Engineer: Which surface of the target, a bacterial BrnT family toxin, does this nanobody cover? Here are the sequences.

Target: MEFEWDKKKAKINEKKHRVSFHEAGTVFGDPLALTFNDPDNSINEFRLITFGLSRLGKKLIVSHTMRGEKTRIISARLMTKYEVKIYEEN

Starting nanobody: QVQLVETGGGSVQAGDSLTLSCAASERLRDILLEGWYRQVPGKEREPVAALYTSRGSANYADSVEGRFTISRDNAKNTMYLRMSSLKPEDTAVYYCAAVQLLYGGSIQYYWGQGTQVTVSS

Structure prediction before any mutation:
């Protein structure tokens, strides 16, 4: 899987959430990752969200969309307690 | 290997309607999203319309909402894009696409070869 992103958004996201988009991409290597549709946030892009464990062991939620053959990362943050329960109880 | 094949493209006049079809060579399971993208030469592919399978809902780009309708015929394993009130700005190569969830959380993208739609004023 090949990734892309907006560099300015990646910097803003890393300052706000303490998660790099490089680390966020590692969530897609989690064999227990969960991916859901996100139609309510799909204005001129068709968004998906993925719950997963990063390679550094962080439990992340990653927003992304298809860009040709690439996966465009839009945002990434730590799961809330409720979101952790969704991930762990699946 | 699964292939997506678009048909129904062509040349029409502004205000006309056209329906595109996207047939899959095999039924895909666990599709998260399927839809249509379009590309004008020199620009990136842009989303047009999508079906989200988990909710059964459709989303549209602002530029086509109210004019285009996406639908699926499960018996024929075919997705459609009904385009009405076509404008010269709708001229593009139209691609159907699908996102499949694989075991282990991986995602597989599928693209058609594209079909040309040309709208003359």
């Amino acid at each position: 899987m090949e990734f892309e992103w907006d560099k300015k958004k990646a910097k803003i996201n890393e300052k706000k959430h303490r998660v790099s988009f490089h680390e966020a991409g590692t969530v897609f290597g989690d064999p227990l990752a969960l991916t859901f549709n996100d139609p309510d946030n799909s204005i001129n892009e068709f968004r998906l969200i993925t719950f997963g464990l990063s390679r550094l062991g962080k439990k992340l939620i990653v927003s992304h969309t298809m860009r040709g053959e690439k996966t465009r990362i839009i945002s990434a943050r730590l799961m809330t307690k409720y979101e952790v329960k969704i991930y762990e109880e699946n | 290997q699964v292939q997506l094949v678009e048909t129904g493209g062509g040349s029409v006049q502004a205000g006309d309607s056209l329906t595109l079809s996207c047939a899959a060579s095999e039924r895909l399971r666990d599709i998260l999203l399927e839809g249509w993208y379009r590309q004008v030469p020199g620009k990136e592919r842009e989303p047009v319309a999508a079906l989200y399978t988990s909710r059964g809902s459709a989303n549209y780009a602002d530029s086509v909402e109210g004019r285009f309708t996406i639908s699926r015929d499960n018996a024929k394993n075919t997705m459609y894009l009904r385009m009405s009130s076509l404008k010269p700005e709708d001229t593009a190569v139209y691609y159907c696409a699908a996102v499949q969830l694989l075991y282990g959380g991986s995602i597989q993208y599928y693209w058609g070869q594209g079909t040309q739609v040309t709208v003359s004023s």

Analyst: It covers a patch of strands and loops, with CDR1 and CDR2 around the target's N37 and F46, and CDR3 around its M66. Numbering runs sequentially along each chain, with no antibody scheme. All structures and binding effects here are model predictions, untested by experiment.

Engineer: Each variant makes its replacements in the nanobody, starting from the best design so far. What does Y109→M in CDR3 do?

Analyst: Predicted affinity decreases sharply. The tyrosine rests against the target's M66 and hydrogen-bonds to T71, whereas the variant cannot be placed reliably. Methionine has neither ring nor hydroxyl, and either loss could matter.

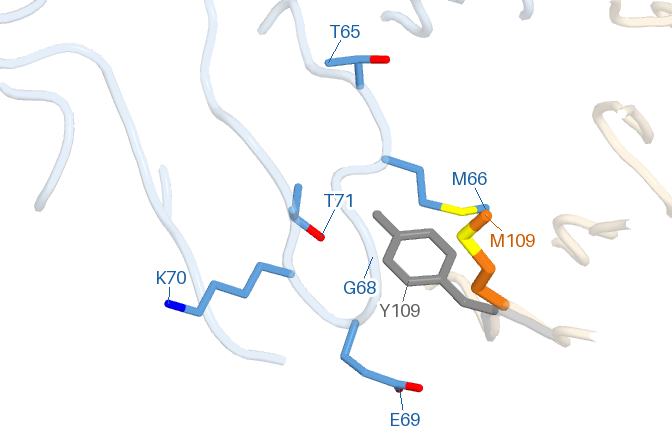
Y109→M near the target's M66 and T71, with the old side chain gray, the new one orange and target residues blue. In every panel, a dashed line is a polar contact in that particular model; the text counts only contacts that most of the models share.

Engineer: And Y52→H in CDR2?

Analyst: That is predicted to be harmful. Y52 lies against the target's N37, P39 and F46 and hydrogen-bonds to S42. With histidine, the binding geometry becomes uncertain. Its smaller, more polar ring probably covers this patch less well.

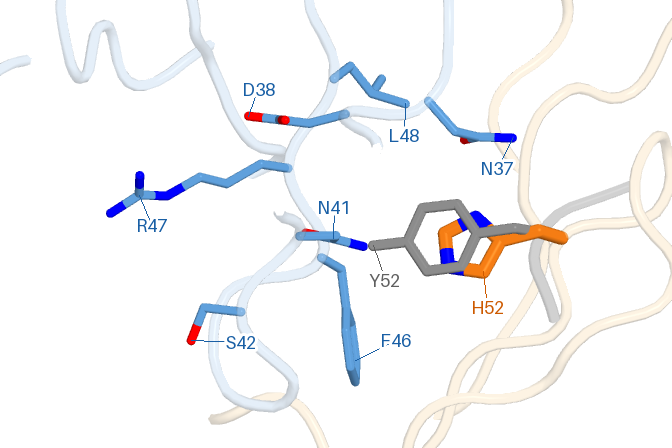
Y52→H beside the target's N37, S42 and F46.

Engineer: What about G105→S in CDR3?

Analyst: Predicted affinity is essentially unchanged. Glycine only grazes the target's P31, A33 and T35, while serine settles against A33. There seems to be room for a small side chain, but the starting design stays the best so far.

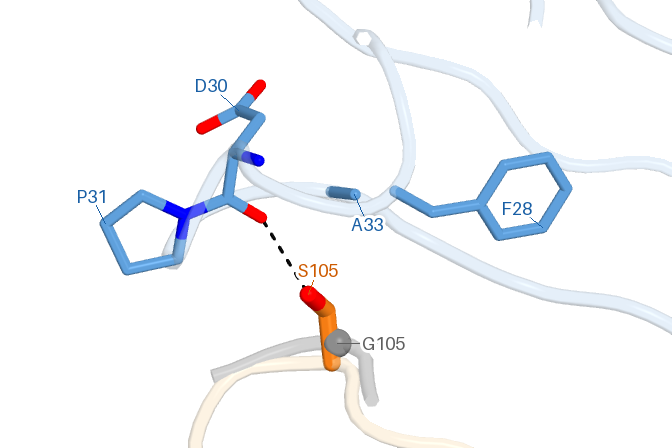
G105→S near the target's F28, P31 and A33.

Engineer: How does L33→V in CDR1 fare?

Analyst: It is predicted to be harmless, with no gain to carry forward. Valine touches the target's F46 as leucine does, so a shorter hydrophobic side chain appears sufficient. Elsewhere, the nanobody's V99 trades the target's M66 for L48, and its P47 meets the target's N44.

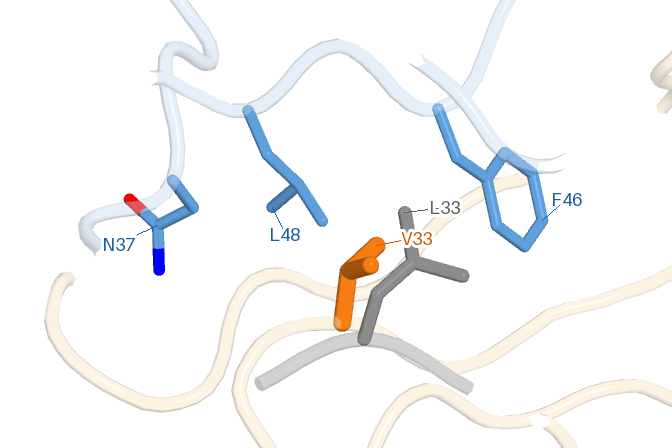
L33→V beside the target's N37, F46 and L48.

Engineer: Suppose G105→A and Q108→Y come together in CDR3.

Analyst: Predicted affinity increases, making this the best design so far. Alanine reaches the target's F28, while position 108 makes no lasting contact before or after. The nanobody's I107 also gains F28, its L101 gains T35, and its L32 shifts from T35 toward N37. A methyl group suits an aromatic neighbor and may stiffen the loop, but neither replacement can take the credit alone.

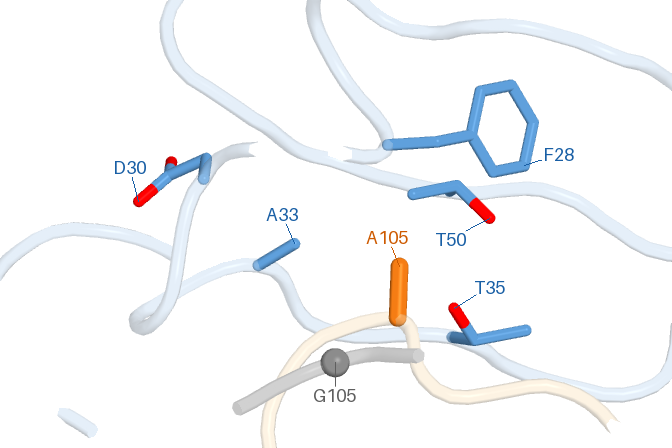
G105→A near the target's F28, A33 and T35.

Engineer: With that pair in place, what does I107→Y do?

Analyst: It is predicted to be very harmful. Isoleucine nestles against the target's M1 and F28, both hydrophobic, and the tyrosine variant has no dependable bound arrangement. A rigid ring tipped with a hydroxyl may be too long or too polar for that space.

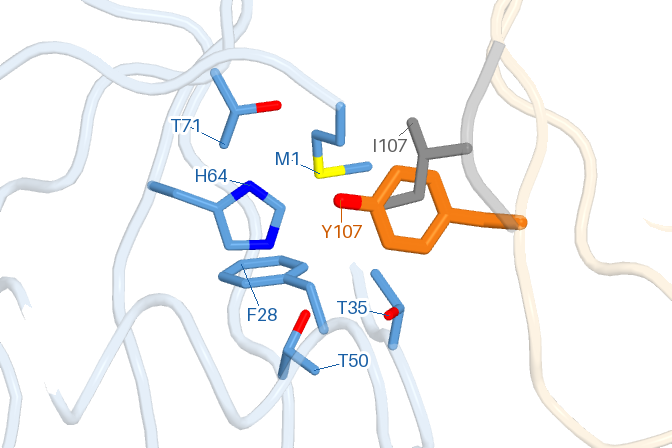
I107→Y near the target's M1, F28 and H64.

Engineer: What about G104→R with S106→I, also in CDR3?

Analyst: Predicted affinity holds about level, so neither is kept. Glycine only skims the target, whereas R104 hydrogen-bonds to the backbone of the target's L32 and N90, lies along its L32 and L34, and bonds to T35 through its own backbone. Position 106 has no stable contact either way. The nanobody's A105 moves from F28 to A33, and its Y37 loses M66. Those losses, or the cost of dehydrating arginine, may cancel the gains.

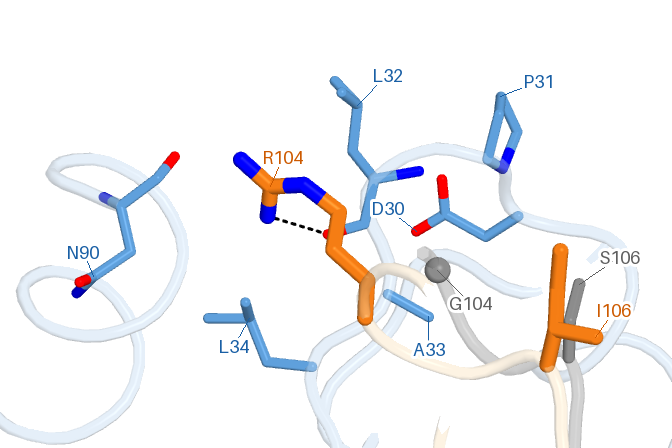
G104→R and S106→I near the target's L32, L34 and N90.

Engineer: And L32→D in CDR1 with R55→W in CDR2?

Analyst: The pair brings a large decrease in predicted affinity. The nanobody's L32 sits against the target's N37 and L48, with a backbone hydrogen bond to N37, and R55 touches P39. The variant yields no trustworthy complex. Putting a charge against L48 is plausibly costly, but the bulky tryptophan could also be responsible.

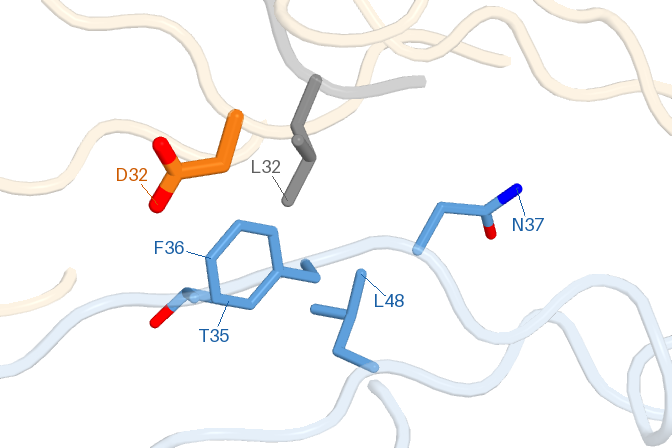
L32→D near the target's T35, N37 and L48.

Engineer: What happens with G104→D alone?

Analyst: Predicted affinity decreases. Glycine brushes the target's D30, P31, A33 and T35, while aspartate brushes only P31. The nanobody's L101 loses T35, and A105 leaves F28 for P31 and A33. Since the variant with arginine here is tolerated, losing glycine is unlikely to be the whole explanation. Negative charge near the target's D30 may be the difficulty.

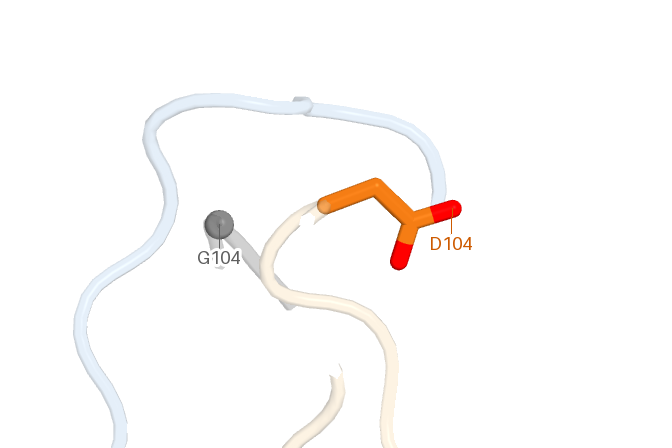
G104→D, with no target residue close enough to be drawn.

Engineer: How about S54→D in CDR2?

Analyst: This one is predicted to be helpful and becomes the best design so far. Serine hydrogen-bonds to the target's N37 in the starting design but by now hardly reaches it. Aspartate lies against N37 and forms a hydrogen bond. Its longer reach and a carboxylate suited to accepting from asparagine's amide probably explain the gain.

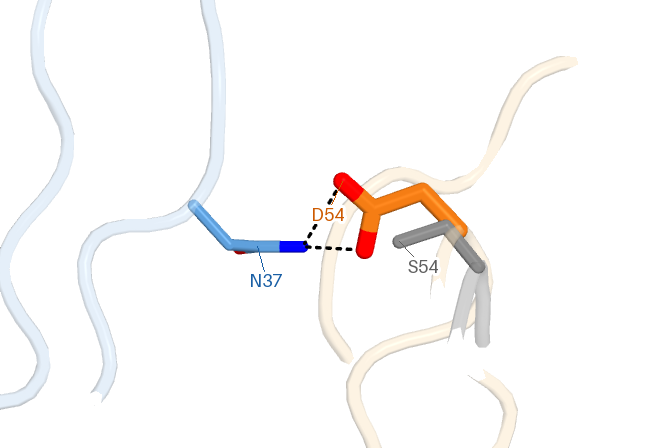
S54→D beside the target's N37.

Engineer: What do A98→E and L101→R do together in CDR3?

Analyst: Predicted affinity decreases steeply. A98 sits at the fringe of the target's M66 and L101 leans on T35, but the variant's placement is too uncertain to assign contacts. Both replacements put charges where nonpolar side chains stand, and this variant cannot separate their effects.

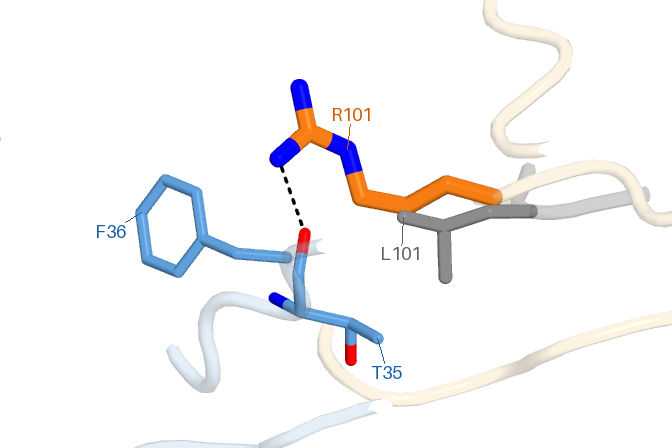
L101→R near the target's T35 and F36.

Engineer: And I107→L?

Analyst: The replacement is predicted to be harmless, though isoleucine stays. Leucine keeps the contacts with the target's M1 and F28. Taken with the tyrosine result, this suggests the site suits a medium-sized aliphatic side chain, wherever it branches.

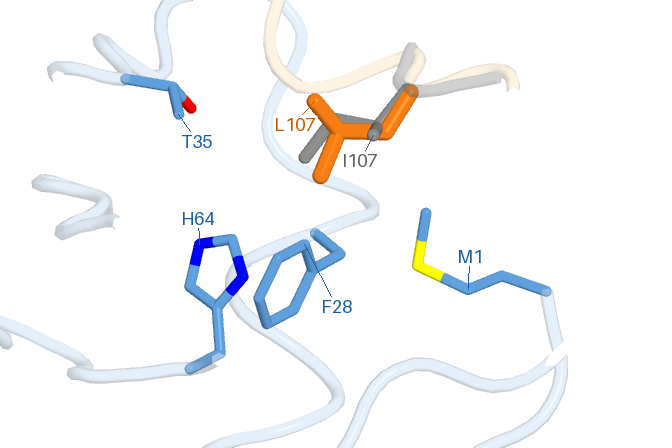
I107→L beside the target's M1 and F28.

Engineer: What about Y52→Q with L101→F?

Analyst: Together they are predicted to be strongly harmful. Glutamine keeps the target's N37 but loses tyrosine's contact with P39 and hydrogen bond to S42. Phenylalanine retains T35 and adds the target's L34. The nanobody's L33 and Y37 also come away from F46, although N59 gains it. The histidine result makes losing Y52 a reasonable suspect, without clearing F101.

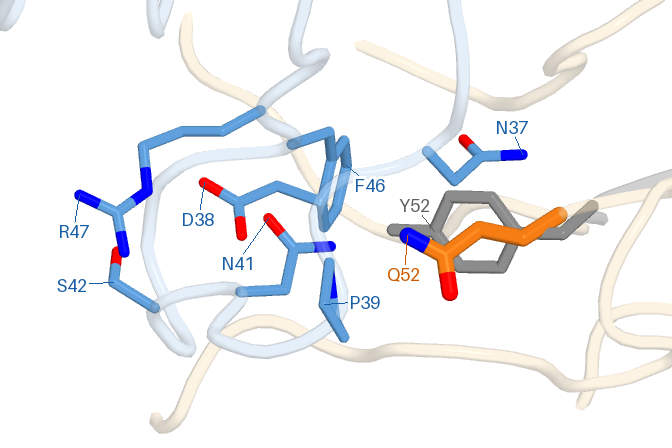
Y52→Q near the target's N37, P39, S42 and F46.

Engineer: And L101→R by itself?

Analyst: Predicted affinity decreases greatly. Arginine exchanges leucine's nonpolar contact with the target's T35 for a hydrogen bond to its backbone. The nanobody's R55 gains a salt bridge to D40, but its L32 loses side-chain contact with N37 and A97 loses M66. The new polar bonds apparently cannot repay the disturbed fit. This replacement could account for the earlier loss with A98→E, whose own effect remains unknown.

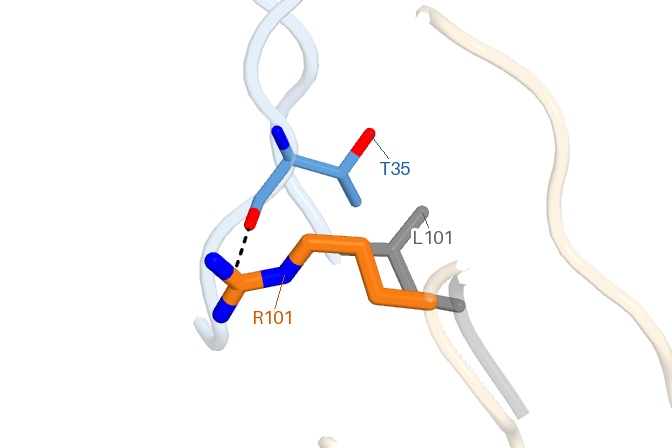
L101→R beside the target's T35.

Engineer: What does L33→Q do?

Analyst: Predicted affinity increases, and this is now the best design so far. Leucine touches the target's F46, while glutamine hydrogen-bonds to N37. The nanobody's D54 and R55 also gain bonds to the N37 backbone, and N59 picks up F46, though Y52 loses P39. Glutamine's amide can both donate and accept, so it may organize a polar network that neither leucine nor valine can join.

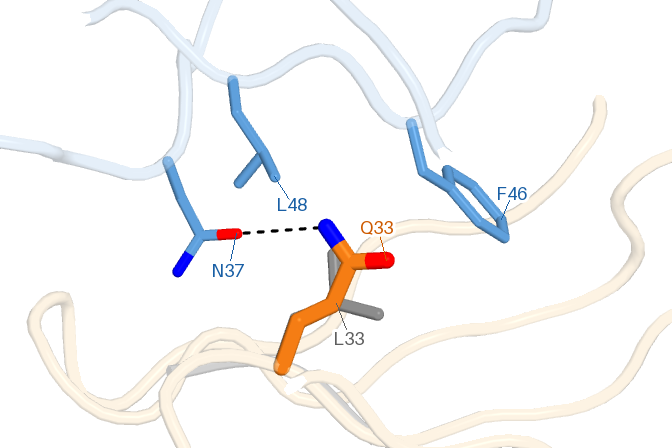
L33→Q beside the target's N37, F46 and L48.

Engineer: How does A105→M fare?

Analyst: It is predicted to be harmful. Alanine touches the target's F28, but methionine lies against P31 instead. The nanobody's R55 loses its bond to the N37 backbone and Y109 loses E69, while Y52 regains P39. With glycine, serine and alanine all accommodated, methionine is probably large enough to nudge the nanobody out of position.

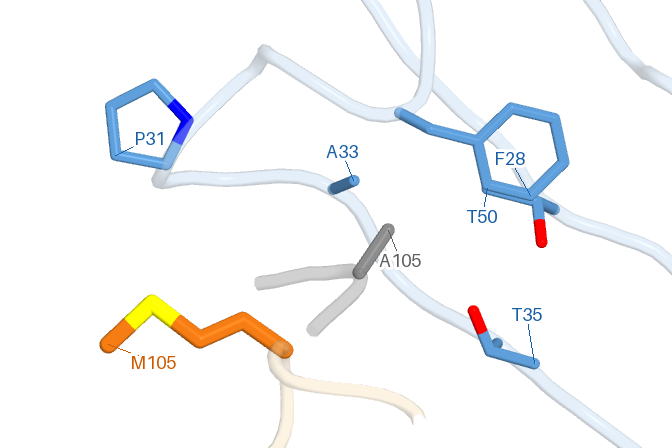
A105→M near the target's F28, P31 and A33.

Engineer: And L32→F with A50→G in CDR2?

Analyst: A large decrease in affinity is predicted. Phenylalanine keeps leucine's contacts with the target's T35, N37 and L48 and adds F36, but the backbone hydrogen bond to N37 disappears. Glycine lacks the methyl group that alanine sets against F46. The nanobody's R55 also loses N37 and P39, and N59 loses F46. Crowding at position 32, a gap at position 50, or both could be responsible.

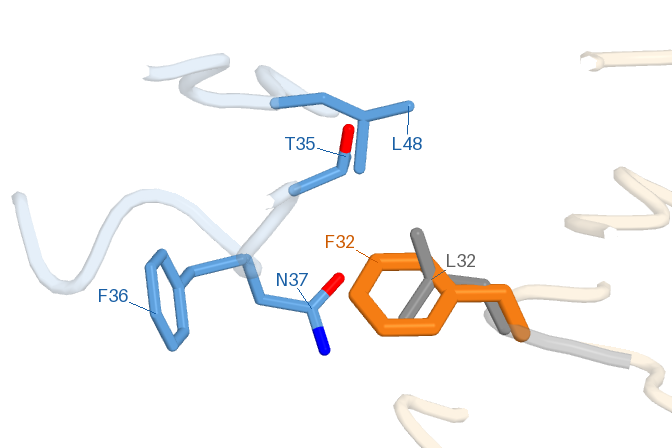
L32→F near the target's T35, F36, N37 and L48.

Engineer: Which design is best overall?

Analyst: The one carrying L33→Q, S54→D, G105→A and Q108→Y. Its predicted affinity is far higher than at the start, and its interface is modelled with confidence.

Final nanobody: QVQLVETGGGSVQAGDSLTLSCAASERLRDILQEGWYRQVPGKEREPVAALYTDRGSANYADSVEGRFTISRDNAKNTMYLRMSSLKPEDTAVYYCAAVQLLYGASIYYYWGQGTQVTVSS

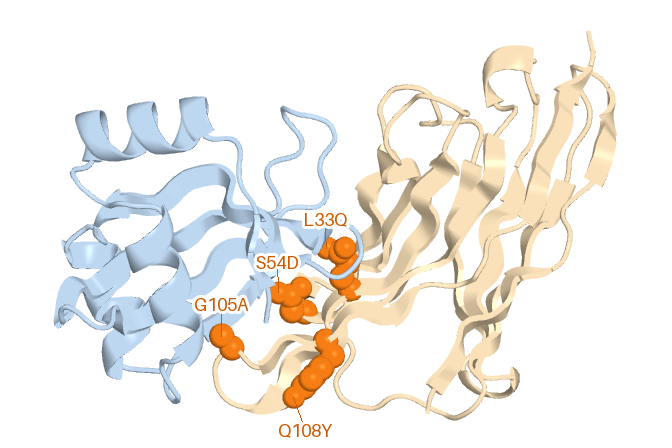
The final complex, with the target pale blue, the nanobody pale orange and the side chains that differ from the start as orange spheres.

Engineer: So what does this target want from a binder?

Analyst: The predictions favor hydrogen-bonding partners around the target's N37, supplied by the nanobody's Q33 and D54, along with R55 and the backbone of L32. They favor keeping tyrosine at nanobody position 52, against N37, and at 109, which covers M66 and bonds to T71. The nanobody's V99 and W111 also cover M66, while its Y37, P47, A50 and N59 surround F46.

Elsewhere they favor modest nonpolar side chains on the nanobody: leucine at 101 against T35, isoleucine or leucine at 107 against M1 and F28, and something small at 105, where alanine comes paired with Y108. Leucine at 32 and alanine at 50 look worth keeping, though the evidence comes from paired replacements. The predictions argue against histidine at 52, arginine at 101, aspartate at 104, methionine at 105 or 109, and tyrosine at 107, and against trusting an added contact that disturbs the surrounding fit.